# Side-chain replacements in an antibody Fv against a bacterial four-helix bundle protein

An arginine projecting from one helix marks the site studied on the target, a bacterial four-helix bundle protein. Loops from both the heavy chain (HC) and the light chain (LC) of an antibody Fv converge on it.

Target sequence: MKLDEFGALIKANELFDLVVEDILALERSFGIRRLADQQVGTADFIAANIEEGYGRGSQRVYAQFLIIARGSAQETKGPYGRMKHWFSAEKIEARQSLCDEIIGILTATITTLKSK

Starting Fv: VH: EVQLVESGGGLVQPGGSLRLSCAASGFTLGDQEMNWVRQAPGKGLEWVGEIITILGGTTTHYAESVKGRFTISRDDSKNSLYLQMNSLKTEDTAVYYCARGTIDIDDGHTVDFRLDPWGQGTTVTVSS VL: DIVMTQTPLSLSVTPGQPASISCKSSQSLLFDHGNTNLNWVLQKPGQSPQRLIYEVSNRDSGVPDRFSGSGSGTDFTLKISRVEAEDVGVYYCMQLYSDITFGQGTKLEIK

The two are predicted to dock like this:
């Protein structure tokens, strides 16, 4: 399987585009802007860590970066739950569900990298 | 119990070729990172190379000292790892070990890696 | 491509005295999030190598507390607070940052 066919990376890139779209739609208030900027960072780190782990070319390093990427997916998921004053419940659920899909794929992949 | 047994070592002249085998039991080789490490007489350990699987794709990496001359492969039907050594030099004289790259992952944050088990080694002597 | 340099290459120690082994890498072994892929292994005479220390400073199970590891980035140290006869062998630092590289080894002997 090529890296660009890896479901977690495909979905991480989709999530990043949606996060950017959500930020562009936000009203410009002081408090929300910092949270929105942090959200872009954590969403970007999902894909970035998958890519770096793959590029390092070892199973142990790949596993290390996938664990980090999964953490970034969890960190992207959490703040959406606190954005009910800016986004609909439907949008928040869609974003959190996409994070859960990424977490699920990364968790399964990490499990295959453990020695039995 | 997991076990690795090397074979195929011997005496060979400079410029010659030799193929080493490493038979695995107690685990399926294709699921695991596998490594070749050598130790020249009176010298330290030197990593030779690895065969790994990422996203179902097999990749090999080699130490600079053997790149282009040595090839690692495996045969899943025989549960065996191979080291094909070509253009051998006197400095390739060593005991050659295969070792499994064992990966443990604690609950989400630390990857623990060790070379375990090691085989008993097979001796390659390159001399005229 | 990472070169690991150990000093000293040989060490002769009176039992009960301390020993210290230095390991320097040609580039940083630090990952993001603080992981450092540096291990110490011991090869006792006639045995396969066994791990002592992982991730710079963590003792493996069953390793006596007289062994300690420290360092960061490119500079690492293994210390034995009181050398015992069973500690004889060759000590290697080992990087796992991408591929695997061993230091040259430090042979520890008892005076």
């Amino acid at each position: 399987m090529k890296l660009d066919e890896f479901g977690a990376l495909i979905k991480a890139n989709e999530l990043f585009d949606l996060v950017v779209e959500d930020i562009l739609a936000l009203e410009r208030s002081f408090g929300i802007r910092r949270l929105a900027d942090q959200q872009v960072g954590t969403a970007d780190f999902i894909a970035a860590n998958i890519e770096e782990g793959y590029g390092r070319g070892s199973q142990r390093v790949y596993a290390q970066f996938l664990i980090i990427a999964r953490g970034s997916a969890q960190e992207t998921k959490g703040p959406y739950g606190r954005m009910k004053h800016w986004f609909s419940a439907e949008k928040i659920e869609a974003r959190q569900s996409l994070c859960d899909e990424i977490i699920g794929i990364l968790t399964a992949t990490i499990t295959t990298l453990k020695s039995k | 119990e997991v076990q690795l047994v090397e074979s195929g070592g011997g005496l060979v002249q400079p410029g010659g070729s030799l193929r080493l085998s490493c038979a695995a039991s107690g685990f399926t080789l294709g699921d695991q990172e596998m490594n070749w490490v050598r130790q020249a007489p009176g010298k330290g350990l030197e990593w030779v190379g690895e065969i790994i699987t990422i996203l179902g794709g097999t990749t090999t990496h080699y130490a600079e000292s053997v790149k282009g001359r040595f090839t690692i492969s495996r045969d899943d039907s025989k549960n065996s790892l191979y080291l094909q050594m070509n253009s051998l030099k006197t400095e390739d004289t060593a005991v050659y070990y295969c070792a499994r790259g064992t990966i443990d992952i604690d609950d989400g944050h630390t990857v623990d890696f060790r070379l375990d088990p090691w085989g008993q080694g097979t001796t390659v002597t390159v001399s005229s | 491509d990472i070169v690991m340099t150990q000093t000293p290459l040989s060490l002769s120690v009176t039992p009960g005295q301390p020993a210290s082994i230095s390991c320097k890498s040609s580039q940083s072994l630090l990952f993001d999030h603080g992981n450092t892929n540096l291990n110490w292994v011991l090869q006792k005479p006639g045995q396969s190598p066994q791990r002592l220390i992982y991730e710079v400073s963590n003792r493996d199970s069953g390793v006596p507390d007289r062994f300690s590891g420290s360092g960061s980035g490119t500079d690492f140290t293994l210390k034995i607070s009181r050398v015992e006869a069973e500690d004889v062998g060759v000590y290697y630092c080992m990087q796992l940052y991408s591929d695997i590289t061993f230091g040259q080894g430090t042979k520890l002997e008892i005076k």

All structures and outcomes are computed rather than measured, and reflect how a prediction model rates each variant's interface. Numbering is sequential along each chain, and residues without an HC or LC label belong to the target. Each mutant is built on and compared with the template, the best design so far, which is initially the starting Fv.

## LC His33Trp and LC Ser98Leu

The modelled interface deteriorates when LC His33Trp is combined with LC Ser98Leu. In the template, LC His33 in CDR-L1 rests against Ile68, and the backbone of LC Ser98 in CDR-L3 hydrogen-bonds to Arg60. Both new side chains are larger, but the mutant cannot be placed reliably, so crowding is only a possibility.

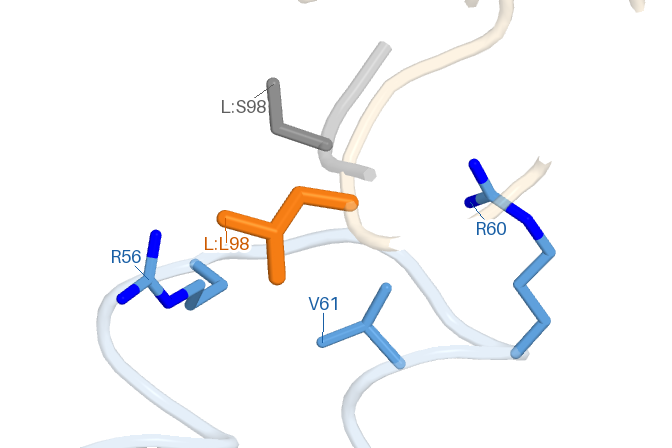
LC Ser98Leu beside Arg56, Arg60 and Val61, with the old side chain gray, the new one orange and target residues blue. Throughout, dashed lines are the polar contacts of just the one model drawn; the text follows the consensus of the predictions, so the two can differ.

## HC Leu55Val and HC Ile105Trp

Together, HC Leu55Val and HC Ile105Trp are expected to reduce affinity sharply. HC Leu55 in CDR-H2 lies among Met1, Leu3, Phe6, Tyr54 and Tyr62, while HC Ile105 in CDR-H3 meets Ile110 and Lys114. Valine may be too short or tryptophan too bulky, although no dependable structure emerges to show either.

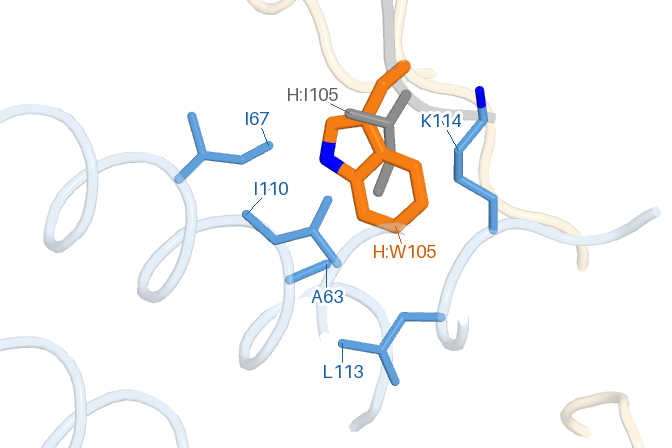
HC Ile105Trp near Ile67, Ile110 and Lys114, overlaid on the template's pose.

## HC Gly108Tyr and LC Glu55Trp

The predicted effect of HC Gly108Tyr with LC Glu55Trp is strongly negative. HC Gly108 in CDR-H3 only grazes Ile67 and Arg70, and LC Glu55 in CDR-L2 scarcely reaches Gln64. Such faint contacts do not explain the loss, and the mutant's binding geometry is uncertain.

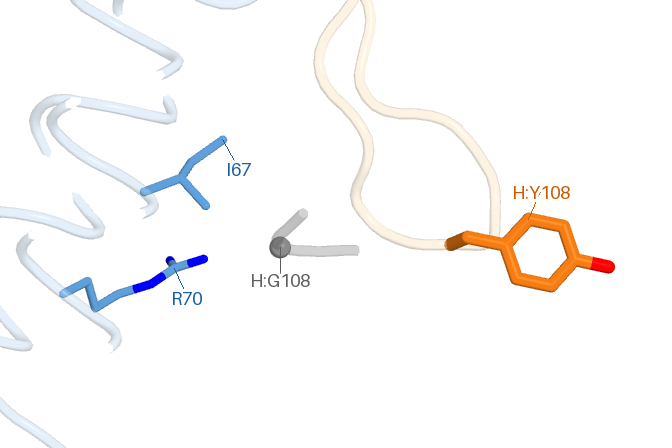
HC Gly108Tyr near Ile67 and Arg70, overlaid on the template's pose.

## HC Thr53Ser and LC Ser98Val

Pairing HC Thr53Ser with LC Ser98Val is predicted to be harmful. Both original residues hydrogen-bond through their backbones, HC Thr53 in CDR-H2 to Gln59 and LC Ser98 to Arg60. Removing or adding a branch close to the backbone could reshape either loop, but the modelled complex is too uncertain to confirm this.

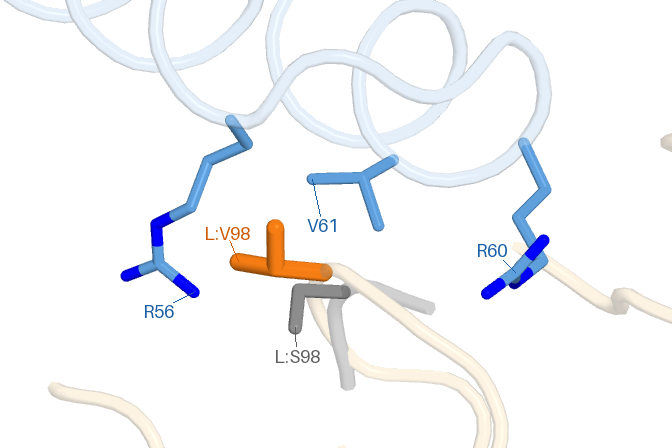
LC Ser98Val near Arg56, Arg60 and Val61, overlaid on the template's pose.

## LC His33Ile

LC His33Ile is predicted to be harmless but offers no clear gain, so the template stays. Isoleucine leans on Ile68 as histidine does, which suggests that this contact does not need the imidazole ring.

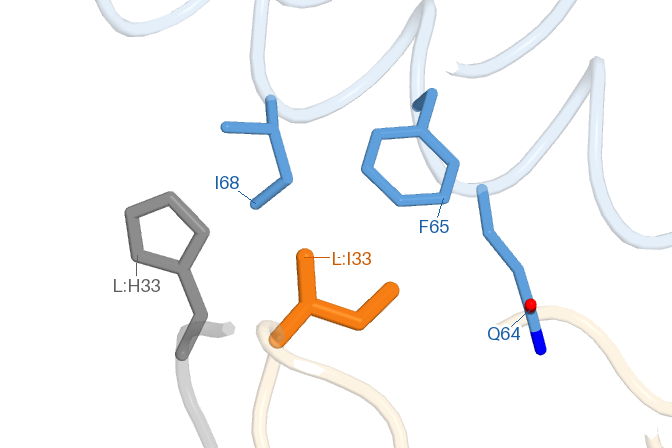
LC His33Ile with Gln64, Phe65 and Ile68.

## LC Asn37Val

With LC Asn37Val, the modelled interface deteriorates. The CDR-L1 asparagine hydrogen-bonds to Gln64, and valine has no polar side-chain group to do the same. Loss of that bond is the likely cause, though the mutant lacks a trustworthy placement.

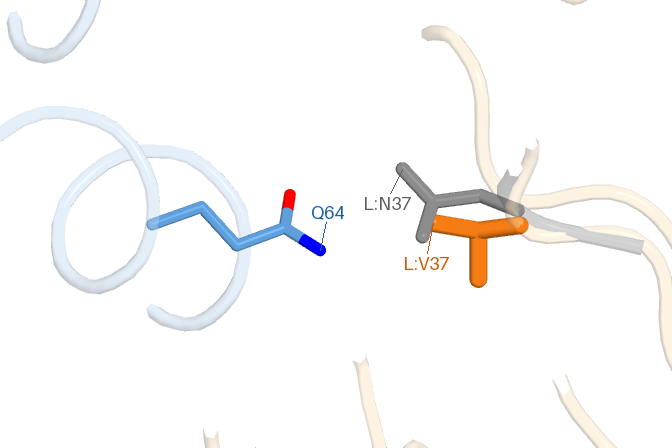
LC Asn37Val beside Gln64, overlaid on the template's pose.

## HC Glu33Gln

HC Glu33Gln is expected to reduce affinity greatly. This CDR-H1 glutamate forms a salt bridge with Arg60 and a backbone hydrogen bond to Gln59. No reliable complex is obtained, but because glutamine keeps the shape and removes the charge, the result points to the salt bridge.

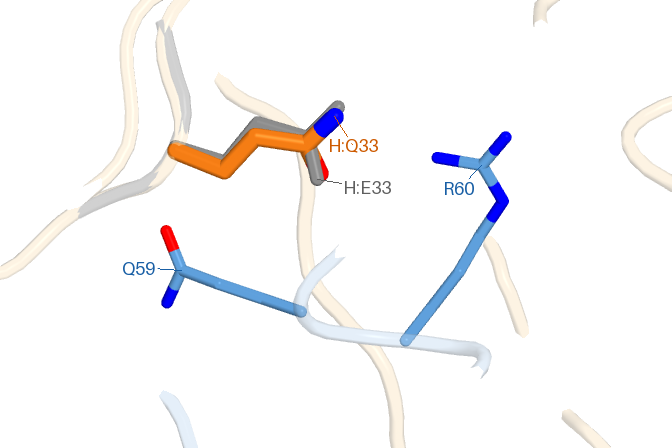
HC Glu33Gln near Gln59 and Arg60, overlaid on the template's pose.

## HC Ile52Asp

With HC Ile52Asp, the modelled interface improves greatly, and this mutant becomes the template. The CDR-H2 isoleucine lies against Ser58 and Gln59, where a target loop enters a helix. Aspartate keeps both contacts and adds a hydrogen bond to the Gln59 backbone. Backbone NH groups at the start of a helix often lack partners, so a short carboxylate plausibly suits this spot.

Nearby, HC Thr59 gains a hydrogen bond to the Gly57 backbone, and the framework residue HC His61 shifts its bond from the backbone of Gly57 to that of Arg56. LC Ile100 also comes into contact with Arg60.

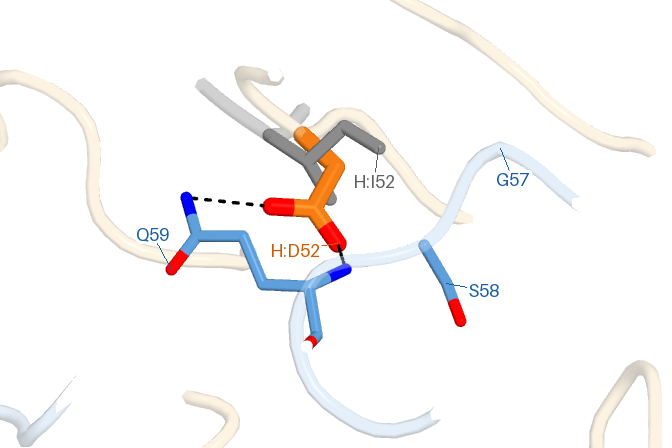
HC Ile52Asp with Gly57, Ser58 and Gln59.

## HC Leu55Ile

HC Leu55Ile has a strongly negative predicted effect. In the current template, leucine contacts Met1, Leu3, Phe6 and Tyr54 and shares a main-chain hydrogen bond with Met1. Isoleucine still touches Met1 and Tyr54 but loses Leu3, Phe6 and the bond, and neighbouring HC Ile54 parts from Tyr62. New HC contacts with the target's Gly57, Leu113 and Ser115 do not compensate. Since the two side chains are isomers, this hydrophobic patch appears to select for shape.

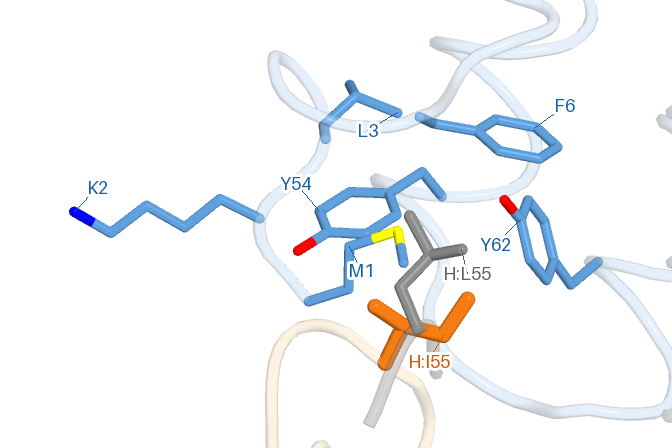
HC Leu55Ile among Met1, Leu3, Phe6, Tyr54 and Tyr62.

## HC Asp52Met

HC Asp52Met is predicted to be very harmful. Methionine still lies along Ser58 and Gln59 but makes no hydrogen bond to the Gln59 backbone. The bonds from HC Thr59 to Gly57 and from HC His61 to Arg56 also disappear, as does the contact of LC Phe31 with Phe65. Both nonpolar residues tried here fare far worse than aspartate, supporting a need for a good hydrogen-bond acceptor.

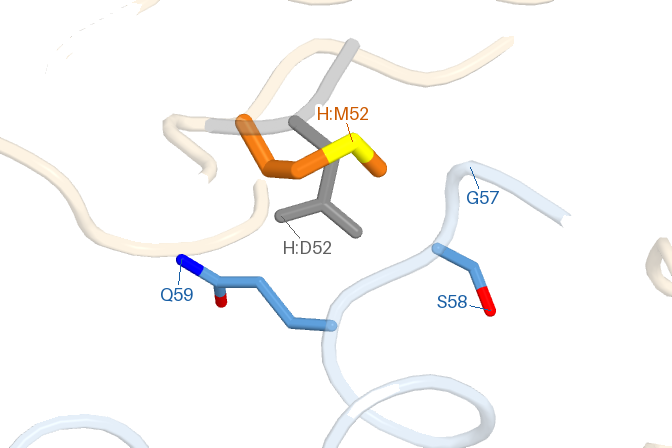
HC Asp52Met with Gly57, Ser58 and Gln59.

## HC Leu55Tyr and LC Tyr97Glu

Combining HC Leu55Tyr and LC Tyr97Glu is expected to reduce affinity substantially. HC Tyr55 hydrogen-bonds to the Tyr54 backbone and lies against Tyr54 and Tyr62, but gives up Met1, Leu3 and Phe6. LC position 97 in CDR-L3 makes only glancing contacts, whether as tyrosine or glutamate. Elsewhere, packing is lost between HC Asp52 and Ser58, HC Ile54 and Tyr54, and LC Phe31 and Gln64. Withdrawal from the target's N-terminal patch is a plausible cause, although neither replacement is isolated.

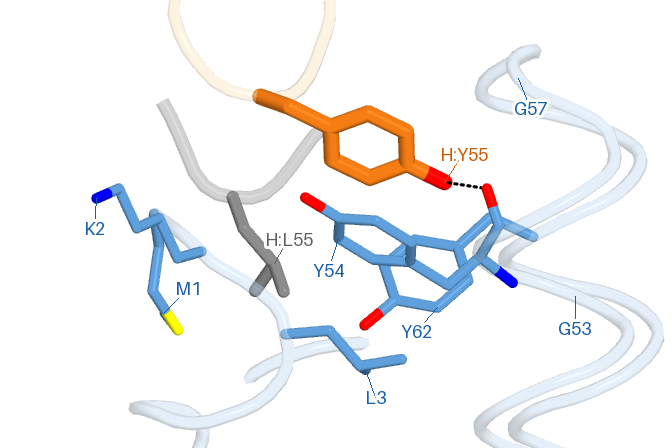
HC Leu55Tyr with Met1, Leu3, Tyr54 and Tyr62.

## HC Leu55Pro and LC Asn37Tyr

When HC Leu55Pro accompanies LC Asn37Tyr, the modelled interface deteriorates severely. Proline constrains the backbone and lacks an NH group, which could upset the pairing with Met1. Tyrosine may be too long to reproduce asparagine's bond to Gln64. Without a credible bound structure, both explanations remain tentative.

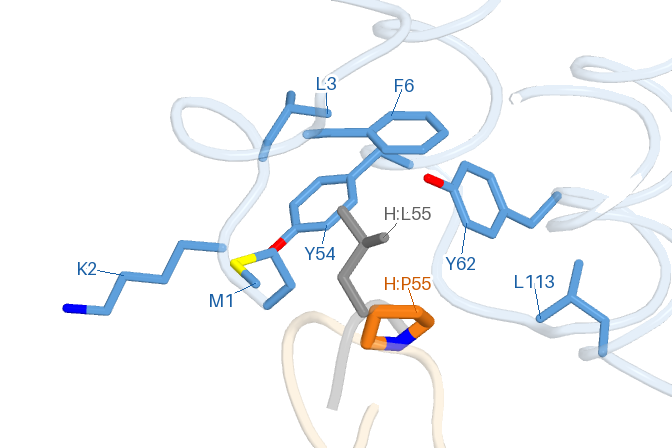
HC Leu55Pro with Met1, Leu3, Phe6 and Tyr54.

## HC Ile105Trp and LC Phe31Asp

For HC Ile105Trp with LC Phe31Asp, the predicted effect is strongly negative. LC Phe31 in CDR-L1 covers Val61, Gln64 and Phe65, a largely nonpolar surface that probably suits a carboxylate poorly. Tryptophan may also overfill the space that HC Ile105 occupies beside Ile110 and Lys114. The mutant's contacts are unresolved, and the two effects cannot be separated.

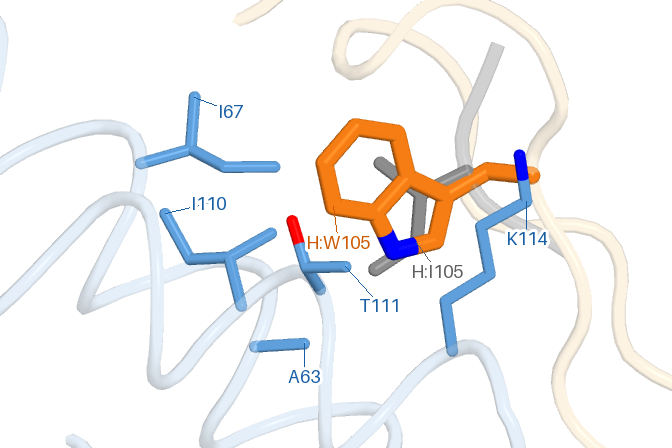
HC Ile105Trp with Ala63, Ile67, Ile110 and Lys114.

## LC Ser98Gly and LC Asp99Asn

LC Ser98Gly and LC Asp99Asn are jointly predicted to be helpful, and both enter the template. LC Gly98 retains the backbone hydrogen bond to Arg60, while LC Asn99, like the aspartate, only brushes that arginine. Elsewhere, HC Ile54 loses contact with Ser58. These contacts do not account for the gain. Glycine may ease the CDR-L3 conformation, but removal of the adjacent charge could matter as well.

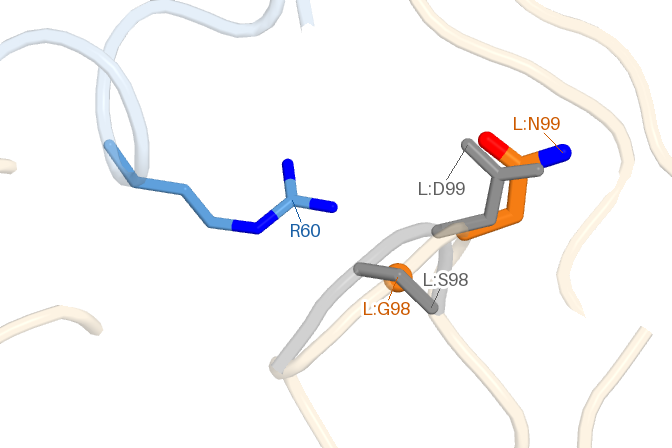
LC Ser98Gly and LC Asp99Asn beside Arg60.

## LC His33Asn

LC His33Asn is expected to enhance affinity and is carried forward. Asparagine maintains the contact with Ile68, while LC Phe31 exchanges Val61 for Ile68 and LC Asn35 gains a hydrogen bond to Gln64. Histidine, isoleucine and asparagine all reach Ile68, so the benefit probably comes from how the rest of CDR-L1 settles around a small polar residue.

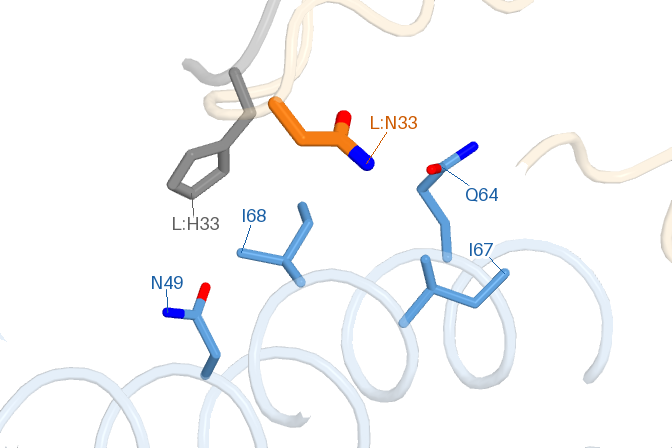
LC His33Asn with Asn49, Gln64, Ile67 and Ile68.

## HC Glu50Trp and LC Asn37Leu

HC Glu50Trp together with LC Asn37Leu is predicted to be very harmful, leaving the template unchanged. HC Glu50 in CDR-H2 forms a salt bridge with Arg60, and LC Asn37 hydrogen-bonds to Gln64. Neither new side chain can reproduce its predecessor's interaction. The Fv finds no convincing position, and either loss could be responsible.

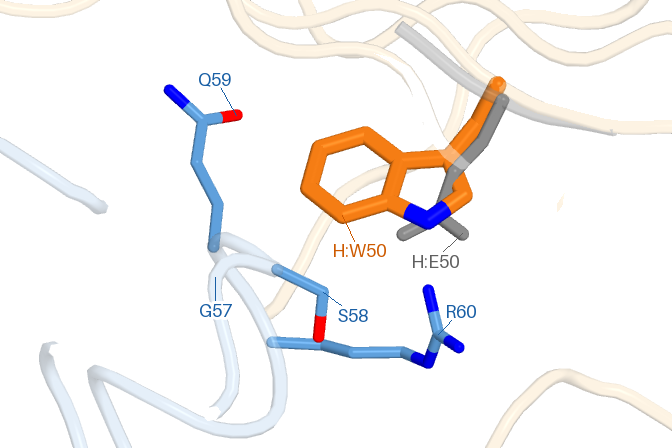
HC Glu50Trp near Gly57, Ser58, Gln59 and Arg60, overlaid on the template's pose.

## The final design

The best design overall carries HC Ile52Asp, LC His33Asn, LC Ser98Gly and LC Asp99Asn. Its interface is modelled with confidence and improves greatly on that of the starting Fv.

Final Fv: VH: EVQLVESGGGLVQPGGSLRLSCAASGFTLGDQEMNWVRQAPGKGLEWVGEIDTILGGTTTHYAESVKGRFTISRDDSKNSLYLQMNSLKTEDTAVYYCARGTIDIDDGHTVDFRLDPWGQGTTVTVSS VL: DIVMTQTPLSLSVTPGQPASISCKSSQSLLFDNGNTNLNWVLQKPGQSPQRLIYEVSNRDSGVPDRFSGSGSGTDFTLKISRVEAEDVGVYYCMQLYGNITFGQGTKLEIK

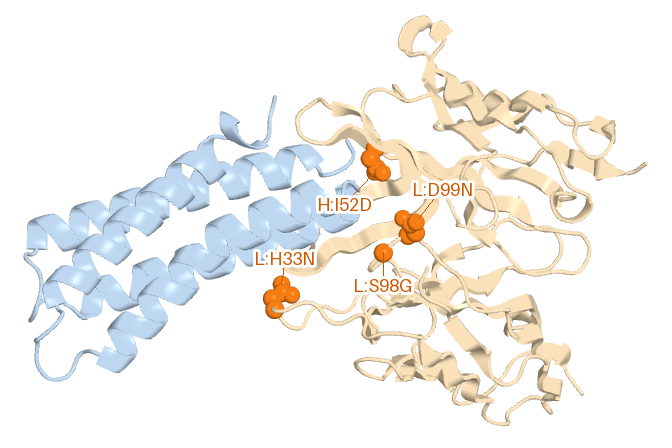
The whole final complex, with the target pale blue, the Fv pale orange and side chains that differ from the start as orange spheres.

## What the target wants from a binder

The predictions favor negative charge beside Arg60, supplied by HC Glu33 and HC Glu50, although only the former is tested alone. HC Ile103, HC Phe113, LC Leu96 and LC Ile100 provide nonpolar packing around the same arginine. The Gln59 backbone is best served by a short acceptor, HC Asp52, and Gln64 is met by the amides of LC Asn35 and LC Asn37.

The patch formed by Met1, Leu3, Phe6 and Tyr54 favors leucine at HC 55, where even isoleucine is predicted to be costly. Asparagine is the preferred residue among those tried at LC 33. Paired replacements give less direct support for keeping hydrophobic HC Ile105 and LC Phe31, and for using LC Gly98 with LC Asn99.

The predictions argue against neutralizing HC Glu33, placing nonpolar side chains at HC 52 or LC 37, and altering the shape of HC Leu55. Added aromatic bulk also warrants caution: every mutant that introduces tryptophan or tyrosine has a poorer modelled interface, though each carries a second replacement.